The target is a PaaI family thioesterase from Pseudomonadota.

Target sequence: MDLESHYKSLANMYHAAPINEFFPPSVTISKGCSEVGLAVRQDYFHAANSLHGSVYFKLLDDSAFFAANSIEPNVFVFTVKFTTTITKPVLSGFVKAQGKIDKIEGKKIWASSVMTDDLGEVVAKGEGLFLPSPHKLSDVESYKP

Starting minibinder: RDFVISITQKFENLSLALAREDAQFLERIARQKFGLDDADTKITITEDPDGTITIEIEFRFPQ

Predicted structure:
């Protein structure tokens, strides 16, 4: 499978994941990079009426994950650790998380992501470590162009 | 032997009560996202001297 088919297959798998019925994001994947976008909904808010920290985490981790898995066409990578730093609340509009590979050391893939609001201001950042897993991408029915 | 996944989330301006609520939802999202239904969890919430709230979630499961 060529890399363009791999990127399309990753995106289709993402859209098919059940959790993403509640969080219907957009995704664009290229070599070592990704962008994940999400329209902000009140169902994503905590009791003080701004975006839950877990939603920031999901988008930042997802975009860093896709950046990392973009260069691994055979197996899933998985998150070993991930740190999210939230610096600005989000009350409406949409957010985008832009993920990139920072460093590759053997099997270790370090990747980070930056989240911006619809004004282009940074609202959060994430960074993490990803490792290849034994779970083959070809075993996932939705992993197809 | 034990496999550990570590999730850390830092907030600059969040109350401790809201941090506890956020940590519960963060745990559910991470379990669903990573397929960790059977993992043991440890959740730690701390406040740094500068007012930053740190949520740490550790998922541990035997191989």
């Amino acid at each position: 499978m060529d890399l363009e088919s791999h990127y399309k297959s990753l995106a289709n798998m993402y859209h098919a994941a059940p959790i993403n019925e509640f969080f219907p994001p957009s995704v664009t994947i290229s070599k070592g990079c990704s962008e994940v976008g999400l329209a902000v909904r009140q169902d994503y808010f905590h009791a003080a009426n701004s975006l839950h920290g877990s939603v920031y985490f999901k988008l930042l981790d997802d975009s860093a994950f896709f950046a990392a898995n973009s260069i691994e066409p055979n197996v899933f990578v998985f998150t070993v650790k991930f740190t999210t730093t939230i610096t600005k609340p989000v009350l409406s509009g949409f957010v985008k998380a832009q993920g990139k590979i920072d460093k590759i050391e053997g099997k270790k893939i370090w990747a980070s992501s930056v989240m911006t609001d619809d004004l282009g201001e940074v609202v959060a950042k994430g960074e993490g470590l990803f490792l290849p897993s034994p779970h083959k991408l070809s075993d996932v029915e939705s992993y197809k162009p | 032997r034990d496999f550990v996944i570590s999730i850390t989330q830092k907030f600059e301006n969040l109350s401790l009560a809201l941090a506890r609520e956020d940590a519960q939802f963060l745990e559910r999202i991470a379990r669903q996202k990573f397929g960790l239904d059977d993992a043991d969890t440890k959740i730690t919430i701390t406040e740094d001297p500068d007012g930053t709230i740190t949520i740490e979630i550790e998922f541990r499961f035997p191989q």

All structures and binding outcomes here are computed predictions, with no measured affinities behind them.

Against the target, the candidate with D22→N and A30→P is predicted to perform worse than its parent, the starting design. In the binder's first helix, D22 hydrogen-bonds to target H52 and the backbone of G53 and S54; N22 lacks the S54 bond. P30 still touches target F57, but binder K33 and F34 lose packing nearby. Proline may distort the helix, though the lost charge could also matter.

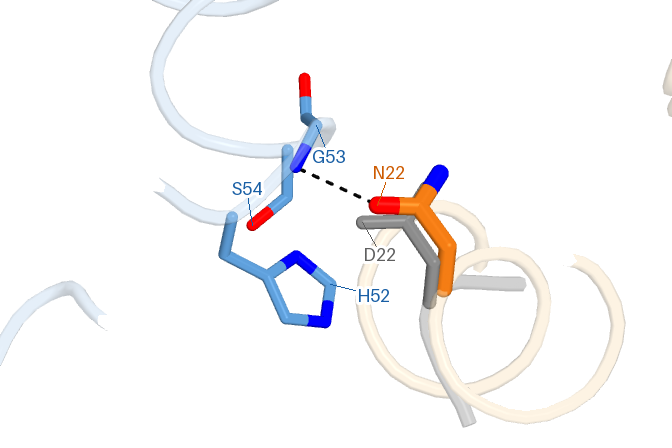
Binder D22→N beside target H52, G53 and S54, with the old side chain in gray, the new one in orange and target residues in blue. Each close-up shows one of several predicted models, with close polar atoms joined by dashes; the text follows the consensus of the predictions, so the two can differ.

With L18→F, L26→Y and Q32→L, predicted binding deteriorates sharply. In the parent's helix, L18 rests on target H46 and A48, L26 on S54 and F57, and Q32 on I19. The candidate cannot be placed reliably on the target, so crowding by the larger rings is only a guess.

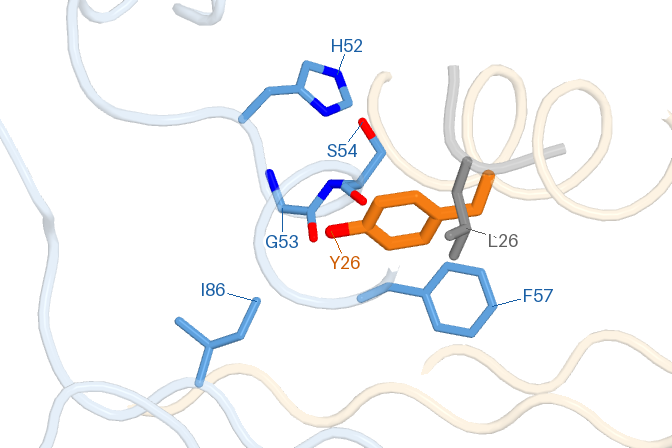
Binder L26→Y with target H52, G53, S54, F57 and I86.

In simulations of the complex, the candidate with I7→V, E12→R and A30→L is predicted to bind less favorably than the parent. Binder positions 7 and 30 both stay on target F57, and loop residue R12 adds a backbone hydrogen bond to target I86. However, binder Q9 loses its packing against target G53, T84 and I86, which may outweigh that gain.

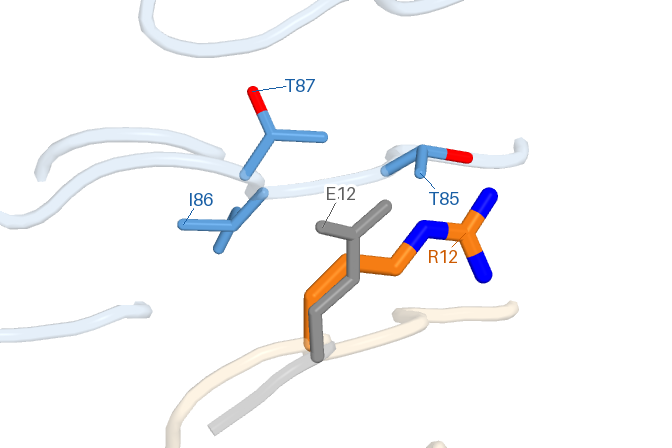
Binder E12→R with target T85, I86 and T87.

The binder is changed by Q9→T and L18→F, and the predicted result is impaired binding. On the binder's first strand, the shorter T9 still meets target T84 and I86 but no longer reaches G53. F18 keeps target A48 and loses H46, while binder D22 also loses its bond to the G53 backbone. A looser hold around target G53 is a plausible cause.

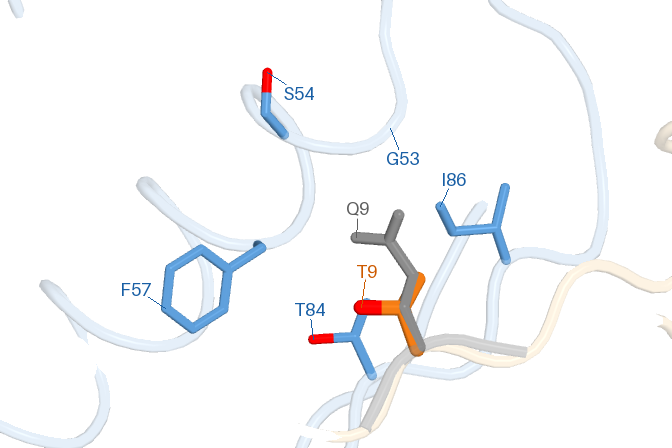
Binder Q9→T with target G53, S54, F57, T84 and I86.

The candidate with K10→D and F25→Q is predicted to perform far worse than the parent. Binder K10 pairs its backbone with target T84 and I86 and lies against T85, while binder F25 covers target H52 and S54. No dependable pose emerges. Aspartate suits strands poorly and glutamine removes an aromatic surface, so either edit could be responsible.

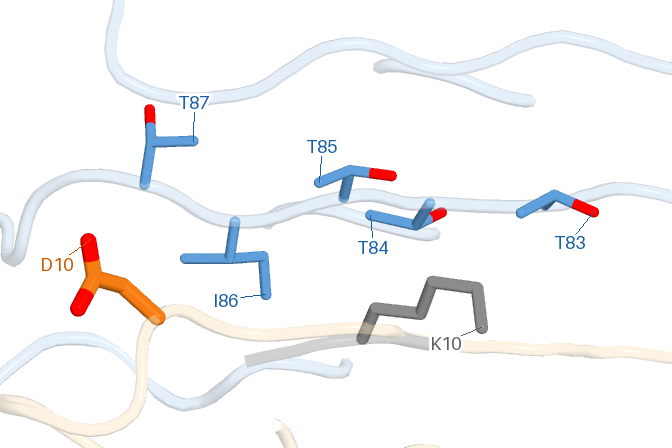
Binder K10→D, laid onto the parent's pose, with target T83 through T87.

With I5→K, K10→E and E12→T, computed binding deteriorates greatly. In the parent, I5 only grazes target T79 and V80, while K10 and E12 lie on target T85 and T87. The candidate has no trustworthy placement. An acid at binder position 10 is again a suspect, but it is not tested alone.

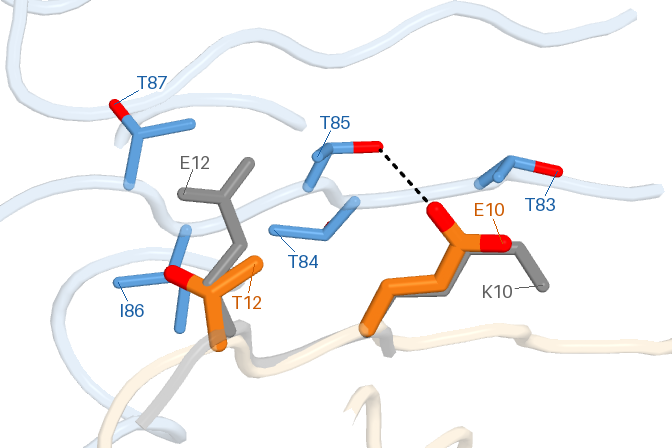
Binder K10→E and E12→T with target T83 through T87.

In simulations, the candidate with L18→F, L26→F and Q32→N is predicted to bind far less favorably than the parent. These helix edits leave its position on the target uncertain. Since F18 allows a defined pose alongside Q9→T, suspicion falls more on binder positions 26 and 32. An aromatic ring at 26 may be too bulky beside target S54 and F57.

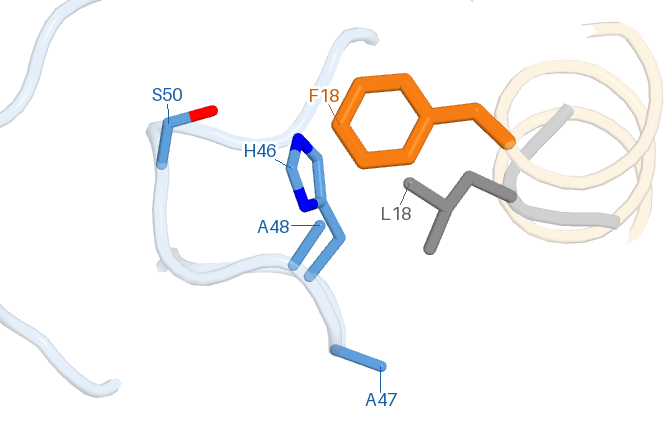
Binder L18→F with target H46, A47, A48 and S50.

The edits F3→Y, L18→I and E21→R bring a large predicted impairment. The parent's F3 sits on target F78, its L18 meets the target loop at H46 and A48, and its E21 just brushes that loop. The edits add a hydroxyl, move a branch and reverse a charge, but without a reliable pose the contacts cannot explain the loss.

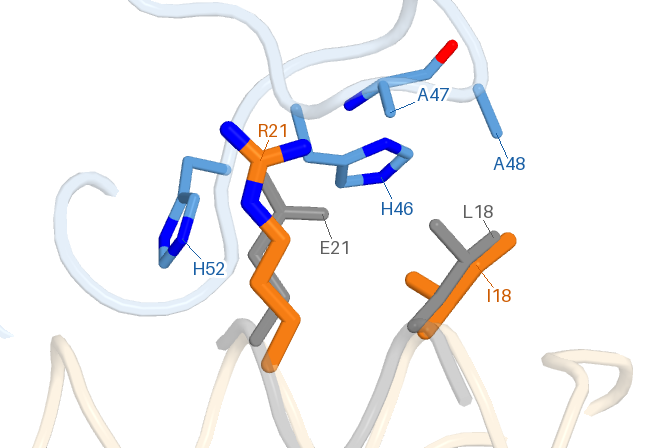
Binder L18→I and E21→R with target H46, A47, A48 and H52.

Against the target, the candidate with F3→K and I5→F is expected to perform worse than the parent. F5 gains packing on target T79 and V80, but K3 hardly reaches target F78. Binder I29 and Q32 also lose target F57 and I19, respectively. The new ring apparently does not make up for these losses.

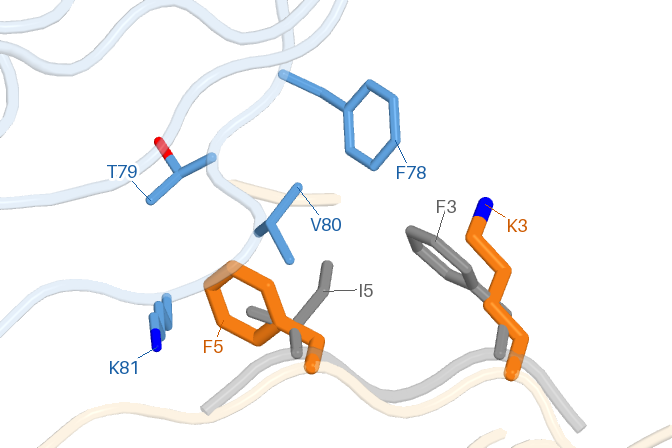
Binder I5→F and F3→K with target F78 through K81.

With D22→E and D40→E, predicted binding improves over the parent. E22 keeps the hydrogen bonds to target H52 and the G53 backbone, gives up the one to S54, and now packs against H52. Binder E21 gains contact with target H46, while binder L26 leaves S54. Position 40, on the binder's second strand, has no lasting target contact, so the longer acid at 22 is the likelier contributor. This candidate becomes the parent.

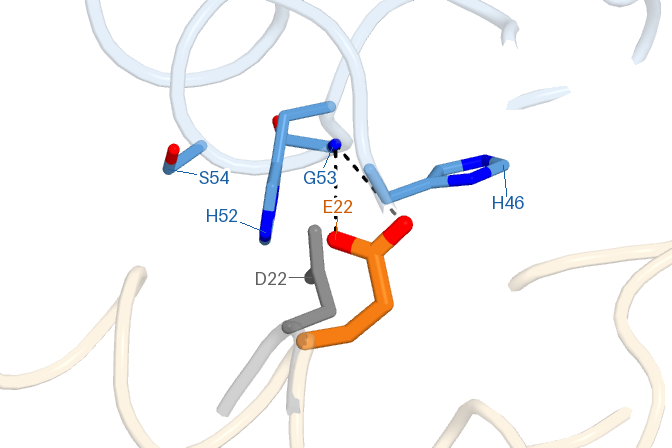
Binder D22→E with target H46, H52, G53 and S54.

In the modelled complex, the candidate with T8→V and E22→I is expected to bind far less favorably than the parent. V8 preserves the backbone pairing with target F82 and T84 and the contact with T83. I22 still touches target H52, but its hydrocarbon side chain cannot hydrogen-bond to H52 or G53. That is the clearest explanation, although the valine may contribute.

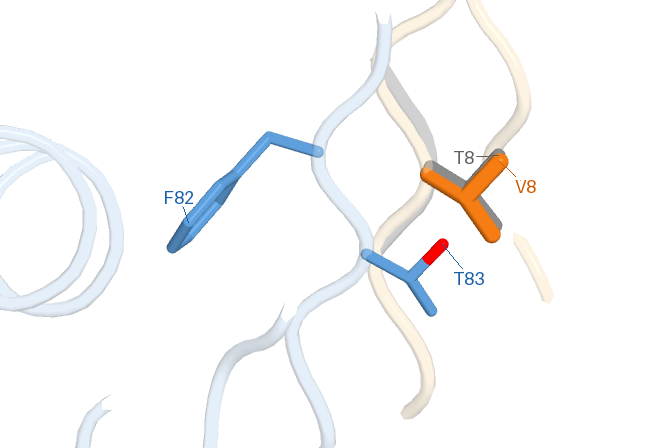
Binder T8→V with target F82 and T83.

The binder is changed by S6→T, I29→L and Q32→F, and predicted binding is enhanced. T6 keeps the backbone bonds to target V80 and F82, and threonine generally favors strands. Binder position 29 trades target F23 and F57 for I19 while staying on S54, and F32 offers I19 a hydrophobic ring in place of an amide. A steadier strand or better cover for I19 could explain the gain. All three edits carry forward.

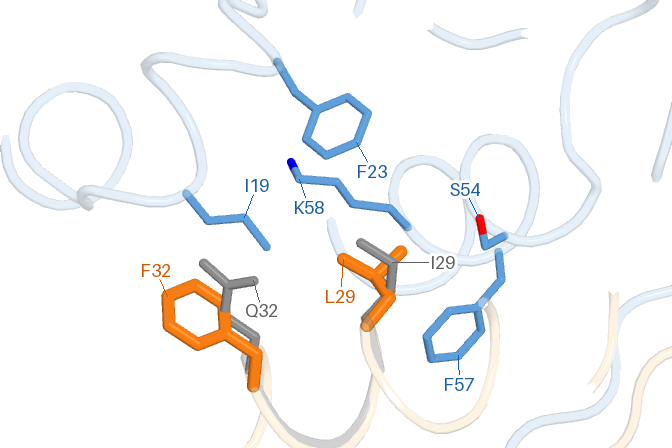
Binder I29→L and Q32→F with target I19, F23, S54, F57 and K58.

The candidate with E21→Y and F25→Y is predicted to perform on par with the parent. Y21 loses the glutamate's contact with target H52, while Y25 lies against H52 as phenylalanine does. This side of the helix seems to tolerate the pair, but the parent stays unchanged.

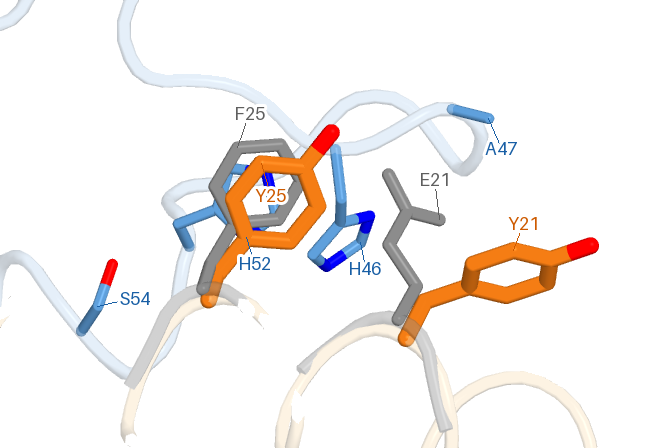
Binder E21→Y and F25→Y with target H46, A47, H52 and S54.

With T8→Q, K10→Y and F11→K, modelled binding deteriorates steeply. The binder strand slips along the target: Q8 takes over the pairing with target T84 and I86 from position 10, and binder V4 pairs with target V80 and F82. Y10 and K11 make no stable contact, and binder F3 and I7 leave target F78 and F57. Losing the F11 ring from target G53 and I86 may help trigger the shift.

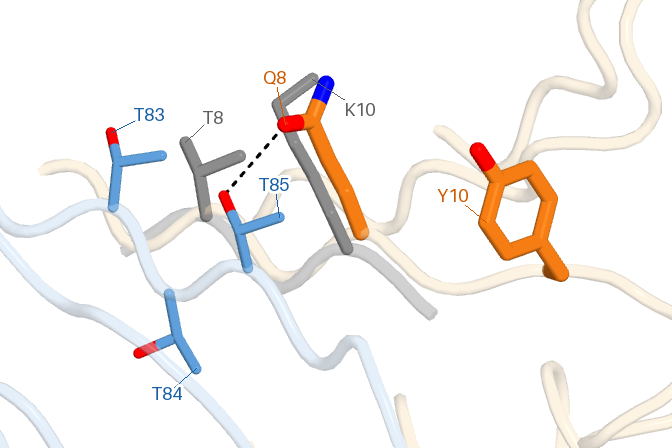
Binder T8→Q and K10→Y with target T83, T84 and T85, the parent laid onto the new pose.

In simulations, the candidate with T8→H, L29→Y and K33→H is predicted to bind much less favorably than the parent. H8 maintains the strand pairing, and Y29 reaches target F57 and K58 as binder A30 loses F57. Shorter and mostly neutral, H33 lacks the salt bridges that K33 makes with target D61 and D62. Their loss probably matters, perhaps along with crowding by the tyrosine.

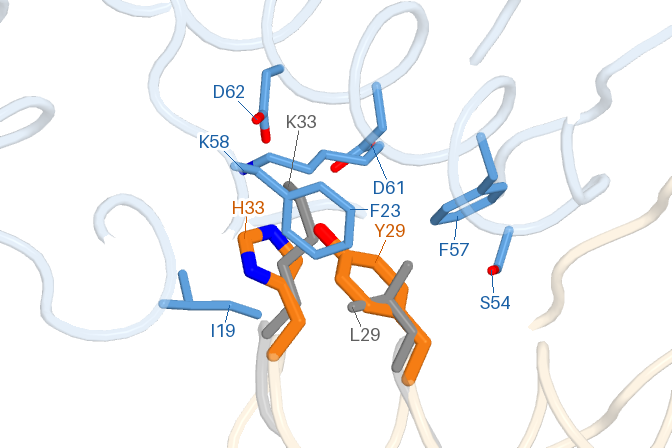
Binder L29→Y and K33→H with target residues including I19, F57, K58, D61 and D62.

The edits I7→M and L26→I lead to a severe predicted impairment. Both positions keep target F57, with M7 adding target T79 and I26 adding target S54. Elsewhere, binder Q9 loses packing on target G53 and I86, and binder A30 loses F57. The reshaped side chains may disturb how their neighbors sit, despite their own added contacts.

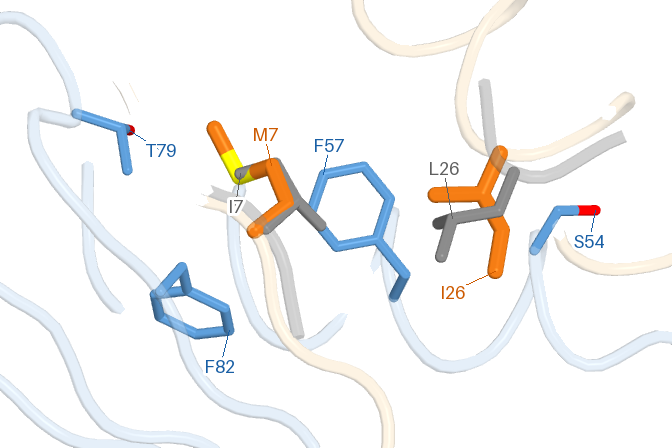
Binder I7→M and L26→I with target S54, F57, T79 and F82.

Against the target, the candidate with Q9→M and K10→I is predicted to perform better than the parent. M9 gives up the hydrogen bond to target G53 but still spans G53, T84 and I86, now with a nonpolar chain. I10 keeps the backbone pairing and lies across target T83 as well as T85. Hydrophobic packing and isoleucine's preference for strands may both help, and both edits are kept.

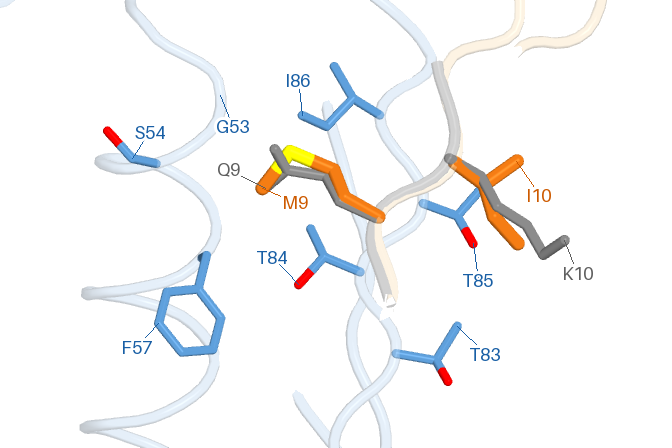
Binder Q9→M and K10→I with target G53, S54, F57 and T83 through I86.

This candidate is the best overall, carrying S6→T, Q9→M, K10→I, D22→E, I29→L, Q32→F and D40→E. It is predicted to bind far better than the starting design, and its interface is modelled with confidence.

Final sequence: RDFVITITMIFENLSLALAREEAQFLERLARFKFGLDDAETKITITEDPDGTITIEIEFRFPQ

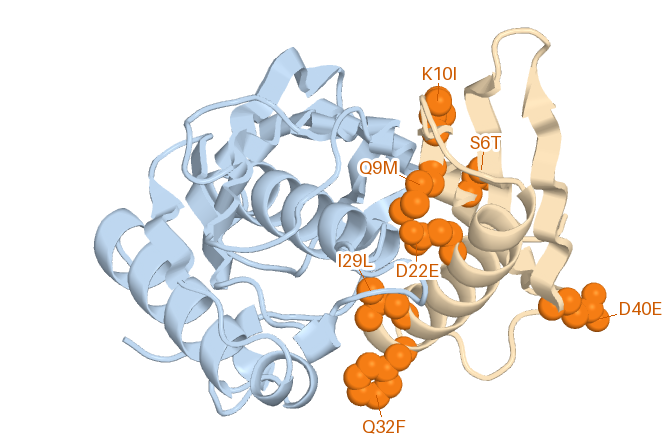
The whole final complex, with the target in pale blue, the binder in pale orange and side chains that differ from the start as orange spheres.

The predictions favor a binder strand whose backbone pairs with target V80, F82, T84 and I86 through binder positions 6, 8, 10 and 12. The preferred side chains are β-branched at 6, 8 and 10 (threonine, threonine and isoleucine) and long and nonpolar at 9. Binder F3 and F11 flank this stretch with rings against target F78 and I86.

On the binder helix, they favor glutamate at 22 for target H52 and G53, an aromatic at 25 against H52, and lysine at 33 for target D61 and D62. Hydrophobic residues complete the interface: binder L18 on target H46 and A48, binder L29 and F32 by target S54 and I19, and binder I7, L26, A30 and F34 around target F57.

Because the edits come in combinations, what to avoid is inferred. The predictions disfavor candidates that remove the charge at binder position 22 or 33, put an acid at 10, shorten 9, replace the ring at 3 or 11 with lysine, or put proline in the helix. They also disfavor those that reshape binder I7, L18, L26 or A30, even with another hydrophobic side chain.